Researcher: The target is phosphoribosylpyrophosphate synthetase from Saprospirales, possibly just one domain of it. The site spans a sheet, nearby loops and a helical stretch, and our starting point is a helical minibinder.

Target: MKLSKYRTMVDALNKLSQKGYKNGFKLRDKFLESLGSGKKYRPEDLCIVEYHRFEGETNPSDMSVVFALRSKNGEKGTVVSSYGTYANMSLISFLDKVKIQDRTAVAGK

Starting binder: QRSLVELARERIEEMASHEGLRLAARIFRDTLEEIMRRNGSRASLERALRRFIRRMSRLLEAARAAARQ

Predicted complex (target, then binder):
């Protein structure tokens, strides 16, 4: 059954922390604020490096996604968005504007 | 009668057409592919698809409600 790279959200967050994604981001008004640096970012200041989907453990109708984000100034962090019962539409809309990291290999650039 | 797979795809396209849900539609499209790959029995697949469709319908309703604000 498990095609996900990580079995649980906690496992994913721990592994992402080992990759430098140590702090969470929180939506404040129209910005994501880093809980580590206190810096605030607009969608254009960020990119999604990877994301991981998880079903709710007690309610399988819930889906959550962990996003690994990188900012223009090199800050790494994570944000979790629910796509089920407790979906935050402001966060979903914010993330919709964030570009996904280009997966095409570009030699020497 | 439309199949559950067709209904799921239709819900995904509705999300893809909604401003603010394009990334969500991409994520759900990937999720549908996974559901199709990992469910070997017809009964298992149907249960997974019904749950998946309900989730998308609730998200679409929430997005439409937010747009009216």
């Amino acid at each position: 059954m498990k095609l996900s790279k990580y079995r649980t959200m906690v496992d994913a967050l721990n592994k992402l922390s080992q990759k430098g994604y140590k702090n969470g981001f929180k939506l404040r008004d129209k910005f994501l604020e880093s809980l580590g640096s206190g810096k605030k970012y607009r969608p254009e200041d960020l990119c999604i490096v990877e994301y991981h989907r998880f079903e709710g453990e007690t309610n399988p109708s819930d889906m959550s996604v962990v996003f690994a984000l990188r900012s223009k100034n090199g800050e790494k962090g994570t944000v979790v968005s629910s796509y089920g019962t407790y979906a935050n539409m402001s966060l979903i809309s914010f993330l919709d504007k964030v570009k996904i990291q280009d997966r095409t290999a570009v030699a020497g650039k | 009668q439309r199949s559950l797979v067709e209904l799921a795809r239709e819900r995904i396209e509705e999300m893809a057409s909604h401003e603010g849900l394009r990334l969500a539609a991409r994520i759900f499209r990937d999720t549908l592919e996974e559901i199709m790959r990992r469910n070997g029995s017809r009964a298992s697949l149907e249960r997974a698809l019904r749950r998946f469709i309900r989730r998308m319908s609730r998200l679409l309703e929430a997005a439409r409600a937010a747009a009216r604000q």

Modeller: Every structure and binding effect here is computed, not measured. The binder's second and third helices face the site. I'll mark the target's residues with the word "target"; all others are the binder's. Each candidate is compared with the template, the best design so far.

Researcher: What does L23A/E34K do?

Modeller: L23 rests against target F67, L95 and D96, and E34 forms a salt bridge with target R53. The candidate is predicted to bind much more weakly, with no reliable pose. Alanine probably leaves a hydrophobic gap, while lysine brings like charges together. Either could be responsible.

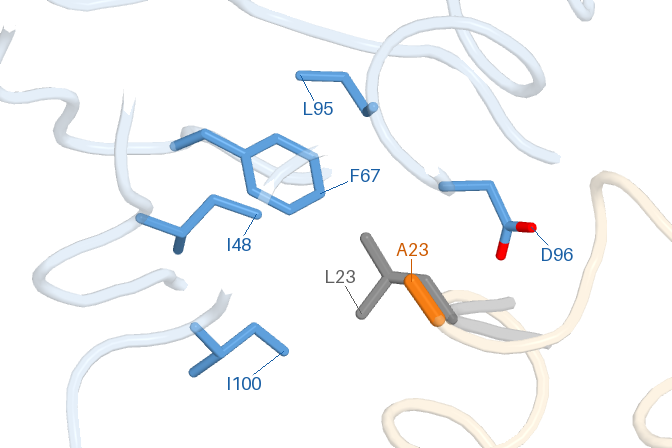
L23A near target F67, L95 and D96, with the old side chain gray, the new one orange and target residues blue. Here and below, any dashes link polar atoms that lie close in one sampled model; the discussion ignores those that don't recur across predictions.

Researcher: And R26Y/R55V/L59Y?

Modeller: R26 lies against target I100, R55 pairs with target E55, and L59 contacts target M89. This is a far poorer predicted binder, and its placement is uncertain. Valine cannot keep the charge pair, but the tyrosines may contribute too.

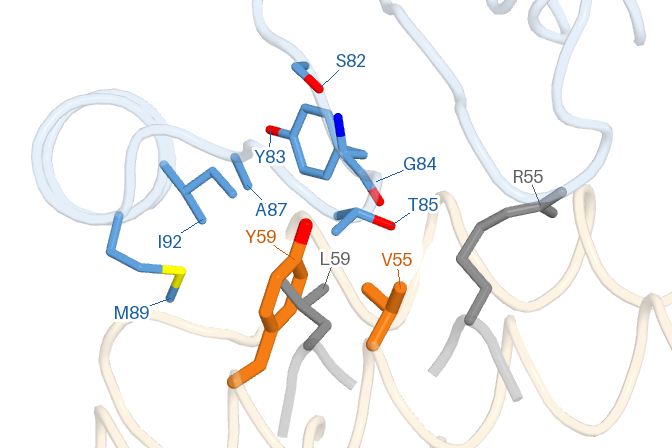
L59Y and R55V beside target Y83, G84 and M89.

Researcher: How about R22Y/F28L/R38M?

Modeller: R22 makes a salt bridge to target D96, F28 sits on target M63 and Y83, and R38 grazes target M1. Together the replacements are predicted to weaken binding greatly. Y22 keeps only the backbone hydrogen bond, L28 hardly reaches target M63, and M38 has no lasting contact. Lost aromatic packing and lost charge pairing are both plausible causes.

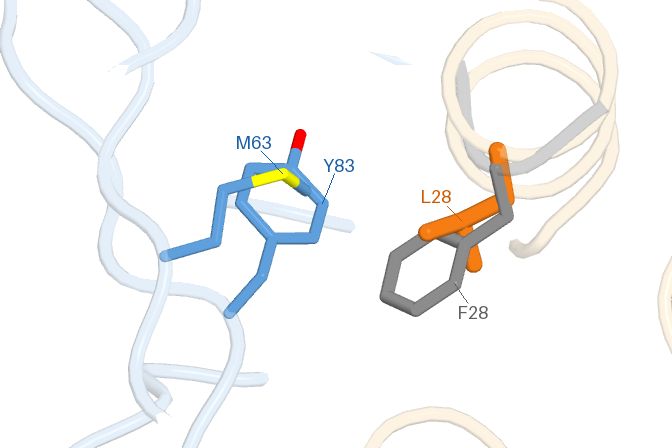
F28L with target M63 and Y83.

Researcher: What happens with T31N/A66G?

Modeller: T31 hydrogen-bonds to target R53, while A66 has no stable partner. The pair is predicted to strengthen binding. N31 now lies against target R53, and G66 makes no steady contact. These contacts don't explain the gain, but both replacements enter the template.

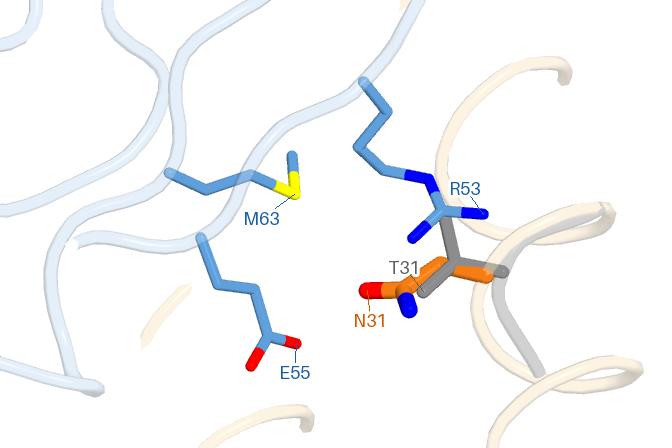
T31N among target R53, E55 and M63.

Researcher: What about L23W alone?

Modeller: In this template, L23 nestles against target F67, L95 and I100. With tryptophan the design is predicted to bind far more weakly, and no dependable pose emerges. The double ring is probably too bulky for a spot that fits leucine.

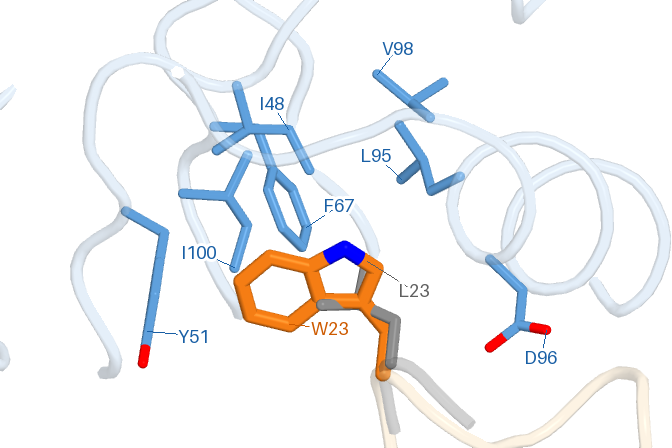
L23W amid target F67, L95 and I100.

Researcher: And A62V?

Modeller: A62 touches target M89. Predicted binding is essentially unchanged, so the template stays. Valine touches the same methionine, suggesting room for a larger side chain but little reward.

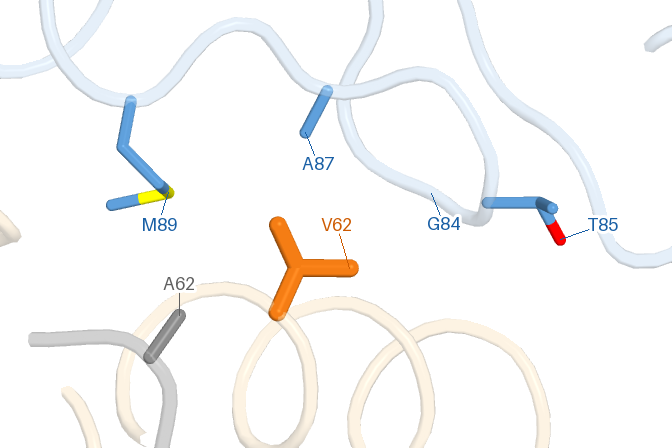
A62V next to target A87 and M89.

Researcher: How does L21F/I27L/R55H fare?

Modeller: L21 brushes target M89, I92 and D96; I27 covers target Y51, V65, F67 and Y83; R55 bonds to target E55 and the backbone of target P60. The candidate is a poorer predicted binder. F21 settles on target M89 and I92, but L27 loses target F67, and H55 merely rests on target S61. The salt bridge from E34 also goes. These losses seem to outweigh the added packing.

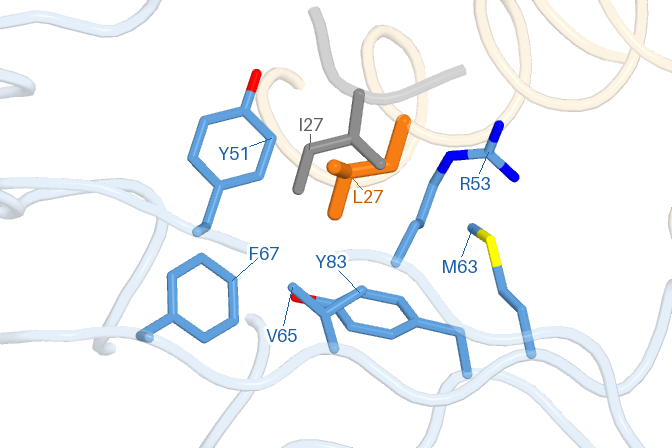
I27L with target Y51, V65, F67 and Y83.

Researcher: What does G20A/A63V give?

Modeller: G20, in a loop, skims target I92, S93 and D96, and A63 skims target M89. The change is predicted to weaken binding. Both contacts stay faint, offering no explanation. The loop may need glycine's flexibility, or valine may suit the helix less well.

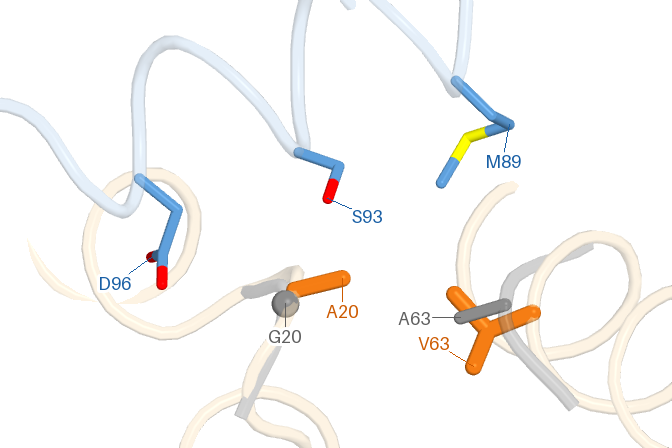
G20A and A63V near target M89, S93 and D96.

Researcher: And A24V/R26F?

Modeller: A24 meets target Y83, and R26 lies on target I100, close to the like charge of target R103. This candidate is predicted to bind more weakly. Yet V24 keeps its contact, and F26 spreads over target Y51, I100 and R103. Valine might crowd the tyrosine, though the contacts leave the cause open.

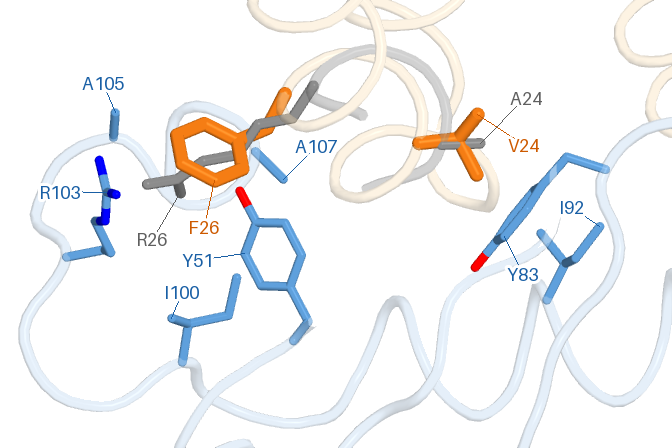
R26F and A24V with target Y51, Y83, I100 and R103.

Researcher: Where does L21E/R55K/A63G land?

Modeller: L21 and A63 touch the target only lightly, whereas R55 holds target E55, P60 and M63. Predicted binding is about level, and the template stands. E21 leans on target M89, G63 remains marginal, and K55 only grazes its neighbours. G20 gains a backbone hydrogen bond to target D96. That may compensate, or positive charge at 55 may suffice without a firm salt bridge.

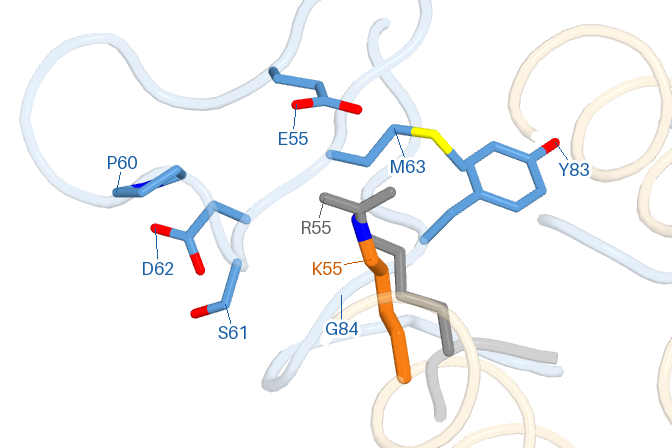
R55K near target E55, P60, D62 and M63.

Researcher: What of E34M/R55L/R58M?

Modeller: E34 and R55 pair with target R53 and E55 respectively, and R58 just reaches target T85. The result is a much poorer predicted binder. M34 finds no steady partner, L55 lies on target S61 and G84, and M58 stays peripheral. Removing both salt bridges probably costs more than leucine's packing returns.

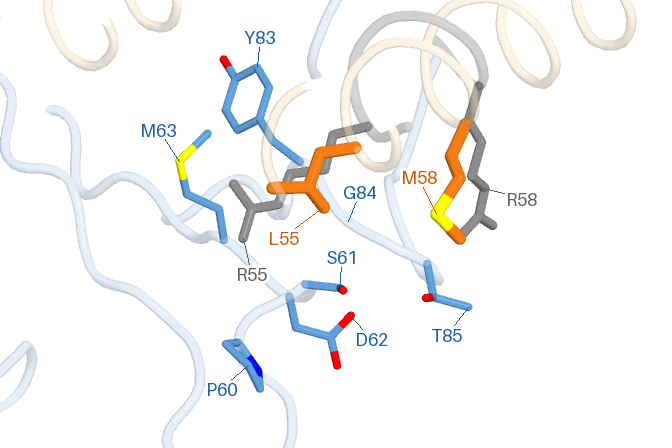
R55L and R58M beside target S61, G84 and T85.

Researcher: And L23E/E34I/A63V?

Modeller: L23 fills the patch around target F67, E34 pairs with target R53, and A63 is at the edge of target M89. This set is predicted to weaken binding sharply, leaving no trustworthy pose. Glutamate would put charge among hydrophobic groups near acidic target D96, and isoleucine cannot form the salt bridge, though their effects aren't separable.

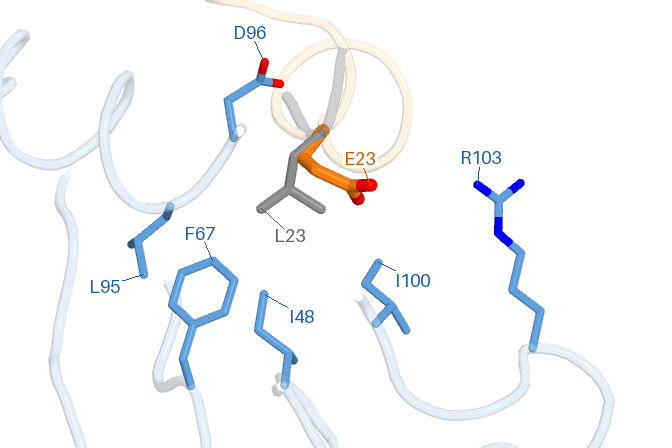
L23E among target F67, L95, D96 and I100.

Researcher: What does L59F do?

Modeller: L59 rests on target M89. The candidate is predicted to bind more tightly and becomes the template. F59 reaches target Y83, A87, M89 and I92, so the ring probably fills hydrophobic space that leucine leaves open. The gain comes even though R22 loses its salt bridge.

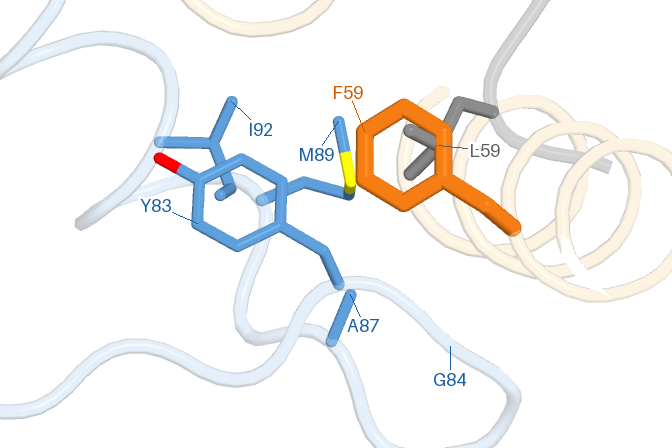
L59F with target Y83, A87, M89 and I92.

Researcher: How about F28N?

Modeller: F28 lies across target M63 and Y83. Asparagine makes a far poorer predicted binder, without a credible pose. A small polar amide presumably cannot replace the ring's broad nonpolar surface, which also fits the thinner contact seen with leucine.

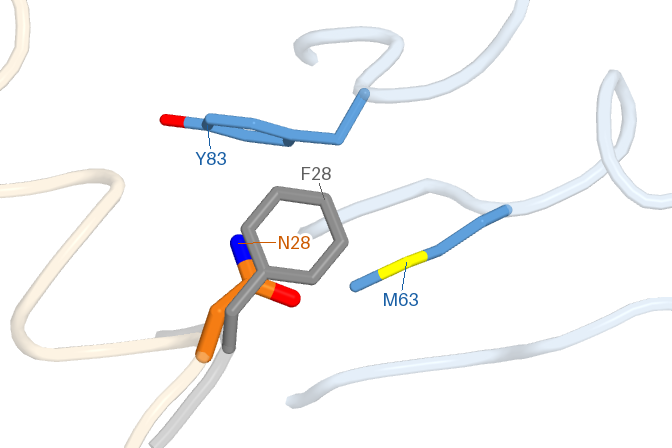
F28N facing target M63 and Y83.

Researcher: And R58K?

Modeller: R58 brushes target S61, G84 and T85. There is no appreciable change in predicted binding, so the template is kept. Lysine makes similarly light contacts, and this peripheral position seems to accept either basic residue.

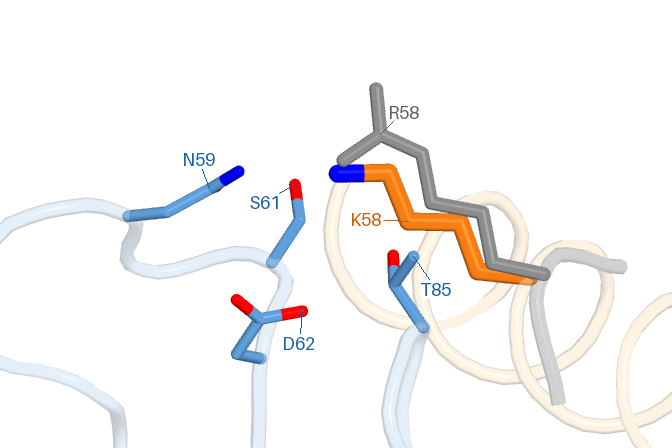
R58K near target N59, S61, D62 and T85.

Researcher: What comes of E10D/D30E/G66A?

Modeller: D30 hydrogen-bonds to target Y51, while E10 and G66 have no steady partners. This is a better predicted binder, and all three replacements carry forward. E30 keeps the hydrogen bond, packs against that tyrosine and adds a salt bridge to target R53. The restored A66 touches target M89, R22 regains its salt bridge, and D10 stays out of contact. Glutamate's longer reach is a plausible cause, but it isn't isolated.

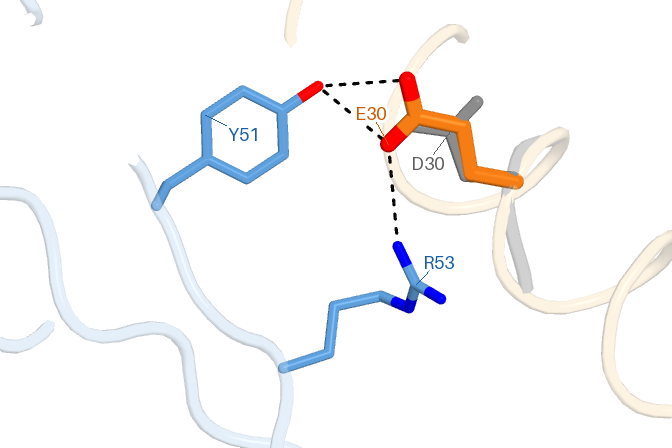
D30E with target Y51 and R53.

Researcher: And R22L/N31M/A66M?

Modeller: R22 pairs with target D96, N31 now touches target M63, and A66 touches target M89. The candidate is predicted to bind much more weakly. L22 keeps the backbone hydrogen bond but loses the salt bridge, M31 lies on target R53, E55 and M63, and M66 stays on target M89. The missing charge may matter, as may methionine's bulk between charged groups.

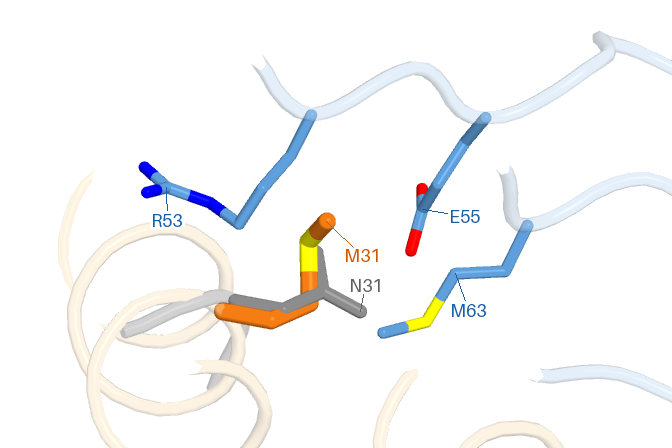
N31M among target R53, E55 and M63.

Researcher: Which design is best overall?

Modeller: The one carrying E10D/D30E/T31N/L59F. It is a far better predicted binder than the start, with a confidently modelled interface.

Final binder: QRSLVELARDRIEEMASHEGLRLAARIFRENLEEIMRRNGSRASLERALRRFIRRMSRFLEAARAAARQ

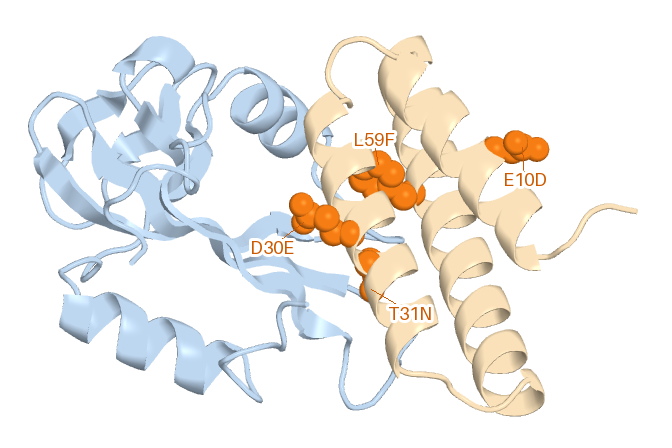
The final complex, with the target pale blue, the binder pale orange and side chains that differ from the start as orange spheres.

Researcher: So what does this target want from a binder?

Modeller: The predictions favor a well-fitted hydrophobic centre: leucine at 23 against target F67 and L95, phenylalanine at 28 on target M63 and Y83, and phenylalanine at 59 by target M89 and I92. Single replacements support those choices. I27 and a small A24 complete the packing.

Around that centre they favor complementary charges: glutamates at 30 and 34 for target R53, arginine at 22 for target D96, and arginine or perhaps lysine at 55 for target E55. Those preferences, like asparagine at 31, are less certain because they come from combined replacements. Positions 58 and 62 tolerate conservative changes.

They argue against much larger, smaller or charged side chains at 23, losing the ring at 28, and trading the charge pairs for hydrophobic contact.